# Side chain changes on a nanobody against an ascorbate PTS EIIA protein

The target was the EIIA component of the ascorbate-specific phosphotransferase system (PTS) from Lacrimispora. The site combined loops with a neighboring helical face, and the binder was a 112-residue nanobody.

Target sequence: MSIINEKCIALRLDASDAQEGIVKAGQVLLQEGYIRQEYIDAMLKNFEKNGPYFAIAPGFAMPHARPEDGVIQSGISLITLKTPVPFGSSNDPVKLIMALATSSDNEHLEFMTKIAGILGKEQVIERLYQCMTADEAMSIINND

Starting nanobody: EVQLVESGGGLVQAGGSLRLSCVASGIDEYALFQAWYRQPPGNERDWVATIFIGGINLADSVKGRFTVSRDNAKNTLYLQMNSLEPEDTATYYCWDGFGDIWGQGTLVTVSS

Predicted complex (target, then binder):
Amino acid sequence: MSIINEKCIALRLDASDAQEGIVKAGQVLLQEGYIRQEYIDAMLKNFEKNGPYFAIAPGFAMPHARPEDGVIQSGISLITLKTPVPFGSSNDPVKLIMALATSSDNEHLEFMTKIAGILGKEQVIERLYQCMTADEAMSIINND
Amino acid sequence: EVQLVESGGGLVQAGGSLRLSCVASGIDEYALFQAWYRQPPGNERDWVATIFIGGINLADSVKGRFTVSRDNAKNTLYLQMNSLEPEDTATYYCWDGFGDIWGQGTLVTVSS
Repeated sequence: MSIINEKCIALRLDASDAQEGIVKAGQVLLQEGYIRQEYIDAMLKNFEKNGPYFAIAPGFAMPHARPEDGVIQSGISLITLKTPVPFGSSNDPVKLIMALATSSDNEHLEFMTKIAGILGKEQVIERLYQCMTADEAMSIINND
Repeated sequence: EVQLVESGGGLVQAGGSLRLSCVASGIDEYALFQAWYRQPPGNERDWVATIFIGGINLADSVKGRFTVSRDNAKNTLYLQMNSLEPEDTATYYCWDGFGDIWGQGTLVTVSS
């Protein structure tokens, strides 16, 4: 089963800063019915309060909040940024953002484990960043 | 129940080094996502470093001076602090990202 819905992939977006990147990654989930607006607000508040701890690999960030912060169903978005932006960490600049929404602690762990598996693939962040279509990105995430 | 216990804090002169440890108990086979935070006297808690299954991230203020690592066999998270400055004086906390659990903290004082 695919970890990500093809409709939750948006490539080569513009964002002027980390906050706009988080908003756009969350808007993909919002538009597809995975989250409510308050989840995006919670991810922004979390970033402002707790720093960029979720920028966990070079060029990559995984913003998220708690299930009770407005998750409708579990899902992940993937966006890439035409111009990478700083989040304020040693992994800057960030060019690939996966917003993570999970409806329970068990699913949170499951999705984090799958993301870790994806990040373990050779050169995966750069390969995903070079994608021009959602199908290319899906192939890298799910199969190859 | 999961508990986090920090150790290794103390008084050190500027330019010196310290290694902090955070031991997790209560079995945490999913300790994939952990971090260090610090709270300077009279200030808010600030993010210092994150470790996520083989990847690390450091705050700009400590990049090049601090490193984070984990010994999975000992279920222990480490923060190696080199080239310490008085501005690094703080209580250092470890944090587990799955349970949203904090340790009690260990005090680091860097004298000039």

All structures and binding effects here were computed, not measured. Numbering runs sequentially along each chain rather than following an antibody scheme.

Initially, binder F33, W47, T50 and W95 surrounded target Y53. Binder F52 and F98 met the helical face, while CDR2 residues 56 to 58 hydrogen-bonded to the target loop carrying S90 and N91. Each step mutated the current lead, which began as the starting nanobody.

## Around target Y53 and the helical face

Following Y30F+T50R+F98D, the binder was predicted to bind far less tightly. No reliable pose emerged. Binder Y30 in CDR1 had touched target L109, T50 in CDR2 had hydrogen-bonded to the target Y53 backbone, and F98 in CDR3 had rested on target H108, L109 and M112. The new charges may have suited these surfaces poorly, but no single mutation could be blamed.

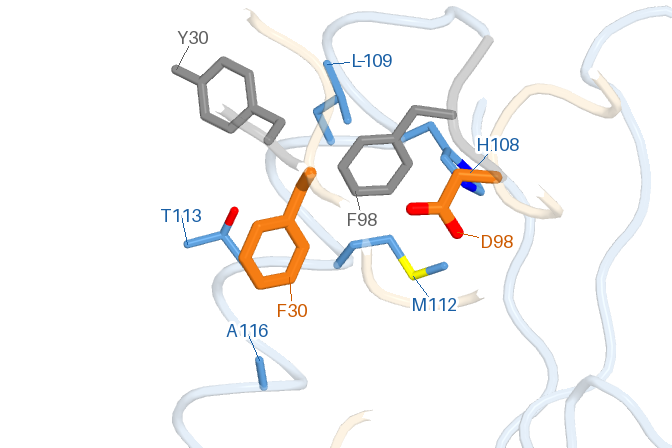
Binder F98D and Y30F near target H108, L109 and M112, with old side chains gray, new ones orange and target residues blue. The close-ups each come from a single predicted structure, whose polar contacts are dashed; only those that persist from model to model count as bonds in the text.

With F33Y adopted, the target was expected to be held far more weakly. This CDR1 phenylalanine had sat against target Y53, H64 and M112. An added hydroxyl can be costly to bury, but without a trustworthy pose that remained a guess.

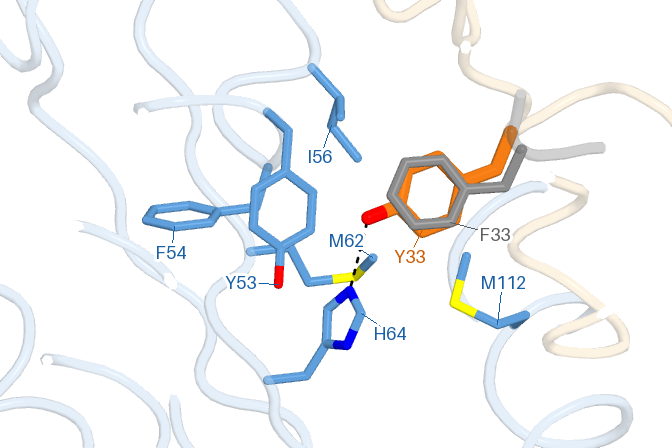
Binder F33Y beside target Y53, H64 and M112.

L32S+G55D+I56F made predicted binding weaker. In CDR1, L32 had grazed target T113, and serine made no lasting contact. In CDR2, D55 only brushed target I56 and A57, while F56 lacked the earlier backbone hydrogen bond to target N91. Binder F98 also left target H108. These losses plausibly added up.

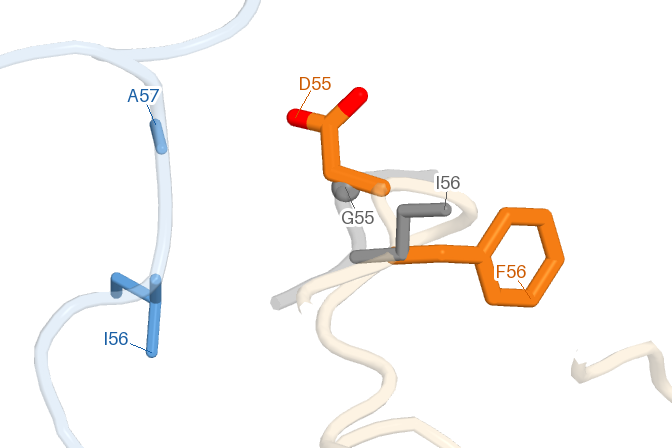
Binder I56F and G55D near target I56 and A57.

Honestly, the Y30F+T50A+F52Y mutant looked like a big step backward in the predictions. It had no dependable pose. Alanine removed binder T50's hydrogen-bonding hydroxyl, while tyrosine added one at CDR2 position 52, which had faced hydrophobic target I56, A116 and L119. Either could have hurt, as could Y30F.

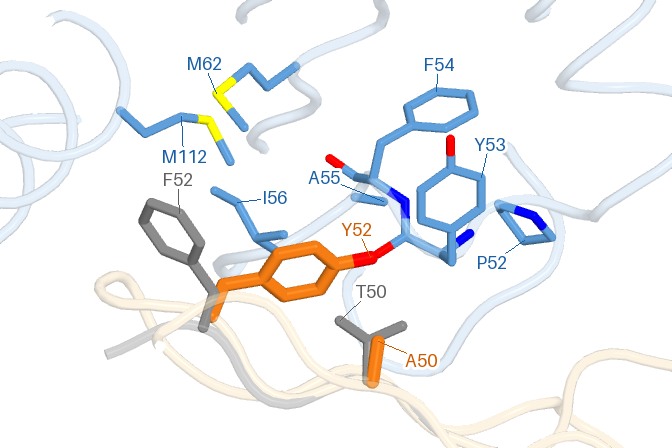
Binder F52Y and T50A, laid onto the earlier pose, near target Y53, I56 and M112.

The F98W variant's predicted binding roughly paralleled the current lead's, so the lead stayed. The larger ring kept target H108 but traded L109 and M112 for H64, R66, P67 and D105, with hydrogen bonds to R66 and D105. Elsewhere, binder N57 lost target N91. Gains and losses apparently canceled.

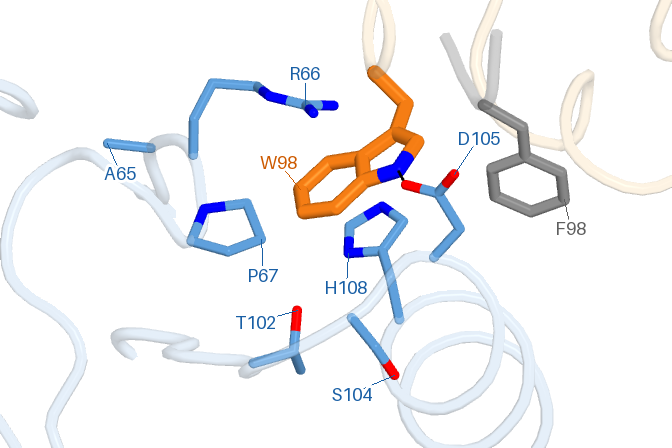
Binder F98W among target R66, P67, D105 and H108.

## The patch at target I56, A116 and L119

The computed outcome of F52D was a greatly destabilized complex. No convincing pose was found. A short, charged side chain was probably a poor substitute for a ring lying on target I56, A116 and L119.

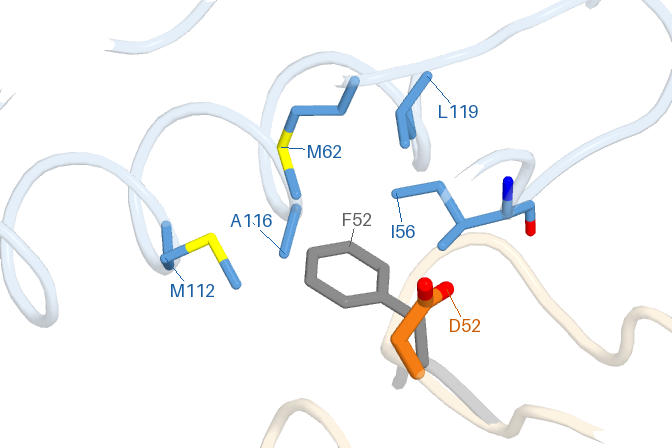
Binder F52D, laid onto the earlier pose, near target I56, A116 and L119.

Following F52Y alone, the binder was expected to bind far less tightly. Tyrosine kept target I56 and hydrogen-bonded to its backbone, but lost A116 and L119. Nearby binder residues also lost contacts with target Y53, S89 and N91. The new bond seemingly could not repay the lost packing.

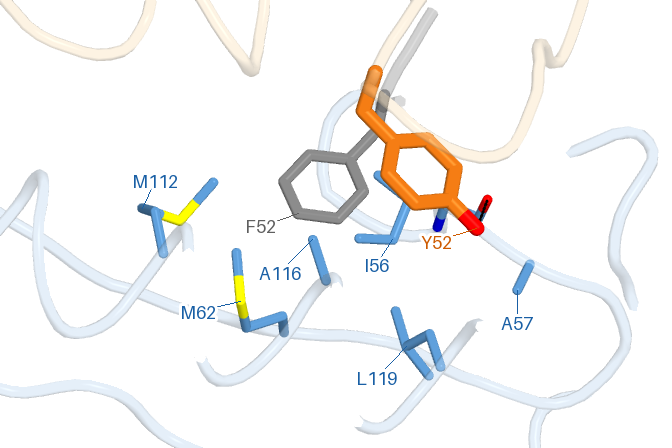
Binder F52Y beside target I56, A116 and L119.

With F52L in place, the modeled hold on the target was far weaker. The pose was again uncertain. Leucine is nonpolar too, so spanning target I56, A116 and L119 probably also required the reach of a flat ring.

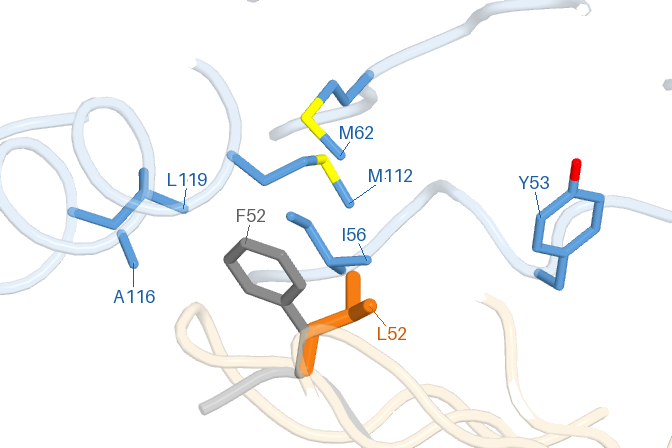
Binder F52L, laid onto the earlier pose, near target I56, A116 and L119.

G55F made predicted binding stronger, and this variant became the current lead. The CDR2 glycine had only skimmed target I56, whereas phenylalanine lay against target A57 and L119, likely covering more of the hydrophobic patch.

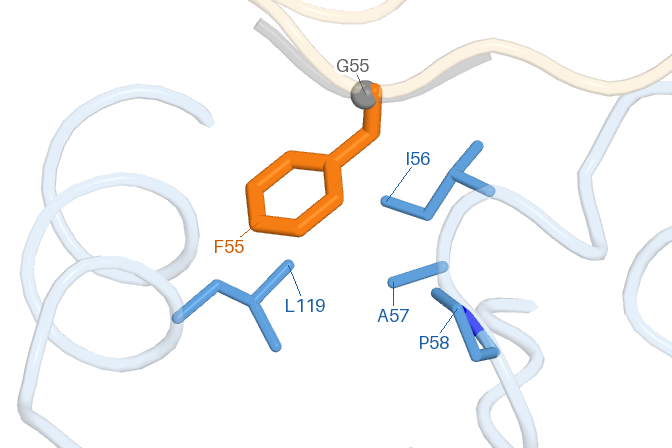
Binder G55F beside target I56, A57 and L119.

## Target Y53, H64 and the rim of the site

Honestly, F33Y on this lead looked like a step backward in the model. Tyrosine retained target Y53, H64 and M112 and hydrogen-bonded to H64, but lost a contact that F33 made with target I56 in this lead. The bond may not have offset burying the hydroxyl.

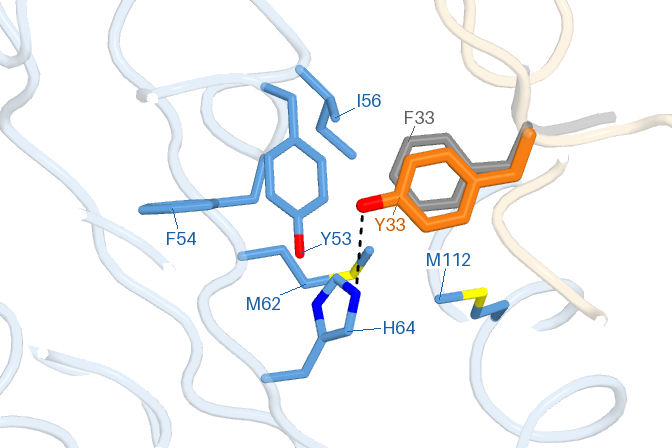
Binder F33Y among target Y53, I56, H64 and M112.

The T50M variant's predicted binding underperformed the current lead's. Methionine touched target Y53 and I56 but gave up threonine's hydrogen bond to the Y53 backbone, a likely cost. Binder D100 also lost the salt bridge it made with target R66 in this lead, although binder F98 gained a backbone bond there.

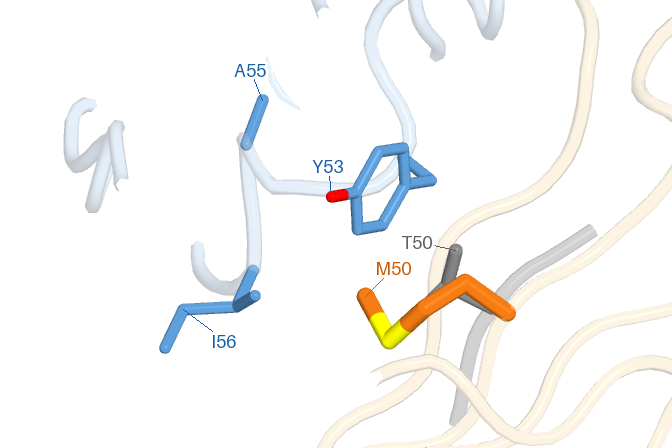
Binder T50M near target Y53, A55 and I56.

The predicted outcome of F55L was an essentially unchanged complex, and F55 stayed. Leucine only brushed target I56, A57 and L119, and binder D100's salt bridge disappeared. The contacts did not explain the tie, though they suggested that a ring was optional here.

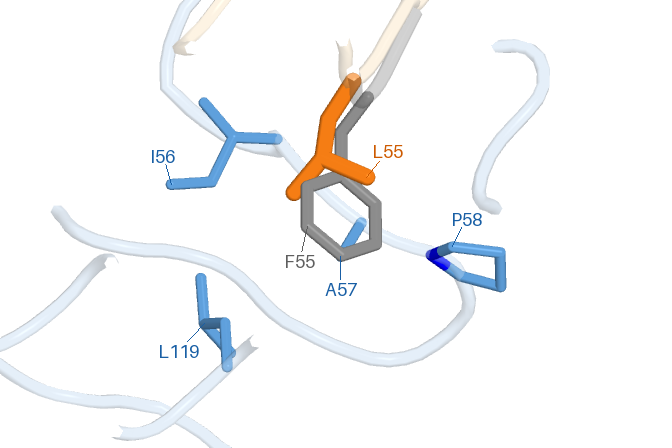
Binder F55L near target I56, A57 and L119.

Following F98E, the binder was predicted to bind about as tightly as the current lead, which was retained. F98 had rested only on target L109 in this lead, and glutamate just grazed target H108 and L109. Together with F98W, this suggested a tolerant position.

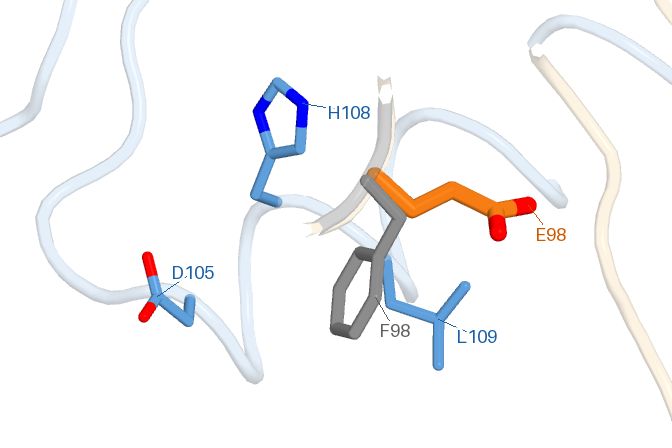
Binder F98E near target D105, H108 and L109.

## CDR2 and the surrounding contacts

With F52W+L58F+D100M adopted, the target was expected to be held more weakly. Binder W52 kept the old patch and added target M62, M112 and I115. However, F58 in CDR2 lost the backbone-to-backbone bond with target S90, and M100 in CDR3 exchanged the salt bridge with target R66 for packing on A65. The polar losses may have outweighed the packing, but the mutations were not separated.

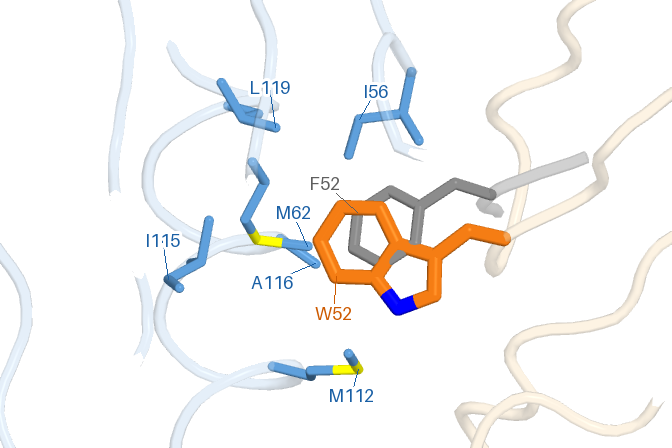
Binder F52W among target I56, M62, M112, I115 and L119.

N57G made predicted binding far stronger, giving a new current lead. This CDR2 asparagine had hydrogen-bonded to target P52, A55, S89, S90 and N91, while glycine merely skimmed that area. Binder T50 gained contact with target I56 as binder F33 lost it. The contacts alone did not explain the improvement. Perhaps asparagine was cramped or costly to strip of water, or glycine let the loop relax.

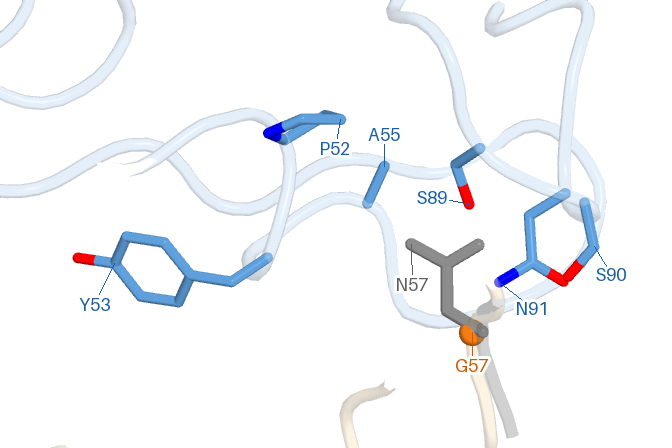
Binder N57G near target A55, S89, S90 and N91.

Honestly, the F55I mutant looked like a large step backward in the computed binding. Isoleucine kept target A57 but lost L119, and binder T50 left target I56. Since leucine had been tolerated on the previous lead, branching next to the backbone may have been the problem.

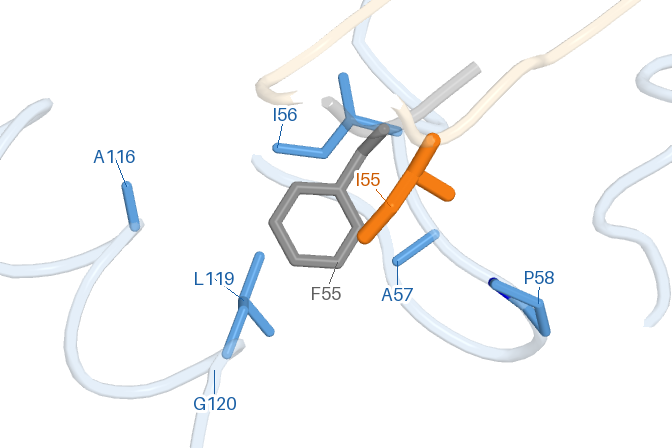
Binder F55I near target I56, A57 and L119.

The F33Y+I56T+G97P variant's predicted binding outperformed the current lead's, and all three mutations were kept. Binder Y33 held its earlier partners, added target M62 and hydrogen-bonded to H64. T56 preserved the backbone bond to target N91. In CDR3, P97 packed against target Y53, where glycine had made no lasting contact, and may have stiffened the loop. F33Y alone had hurt on earlier leads, so its value here was uncertain, and no mutation earned individual credit.

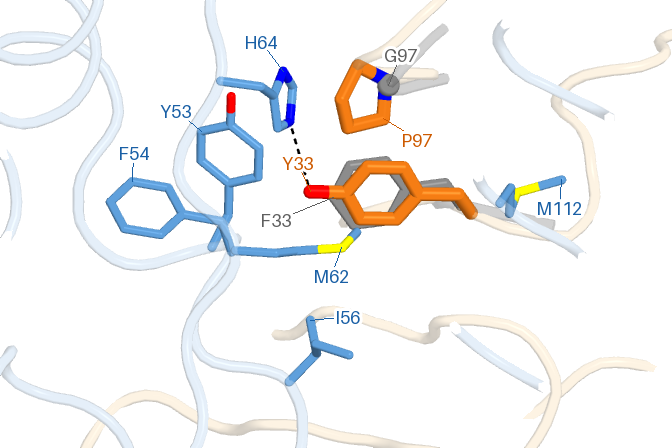
Binder F33Y and G97P near target Y53, M62 and H64.

## The resulting nanobody

The best design overall carried F33Y+G55F+I56T+N57G+G97P. It was predicted to bind far better than the start, with a confidently modeled interface.

Final nanobody: EVQLVESGGGLVQAGGSLRLSCVASGIDEYALYQAWYRQPPGNERDWVATIFIGFTGLADSVKGRFTVSRDNAKNTLYLQMNSLEPEDTATYYCWDPFGDIWGQGTLVTVSS

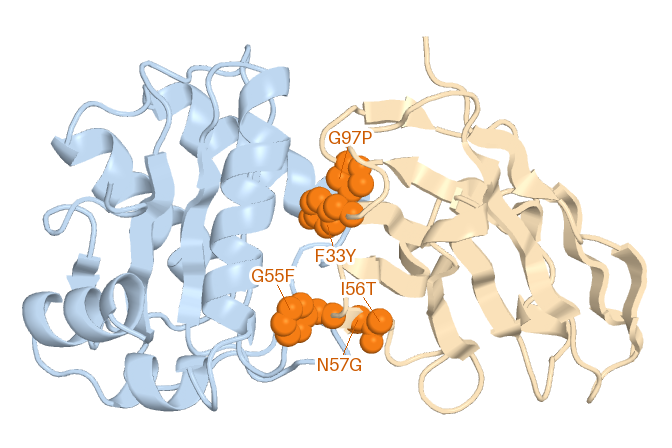
The whole final complex, with the target pale blue, the binder pale orange and side chains that differ from the start as orange spheres.

## What this target wants

The predictions favored nonpolar cover over target I56, A116 and L119. Binder position 52 did best with phenylalanine, and aspartate, leucine and tyrosine were strongly disfavored. Position 55 favored phenylalanine or leucine, with isoleucine one to avoid.

Around target Y53, the favored arrangement was W47, W95, an aromatic residue at 33 and a small hydrogen-bonding threonine at 50. Tyrosine at 33 appeared in an improved design only alongside T56 and P97, on the G57 background.

Facing the target's S90 loop, the predictions favored glycine at binder 57, with backbone hydrogen bonds from 56 and 58 intact. Binder 98 tolerated both tryptophan and glutamate. Overall, they favored well-fitted nonpolar side chains, while extra side chain hydrogen bonds were no reliable guide to a better design.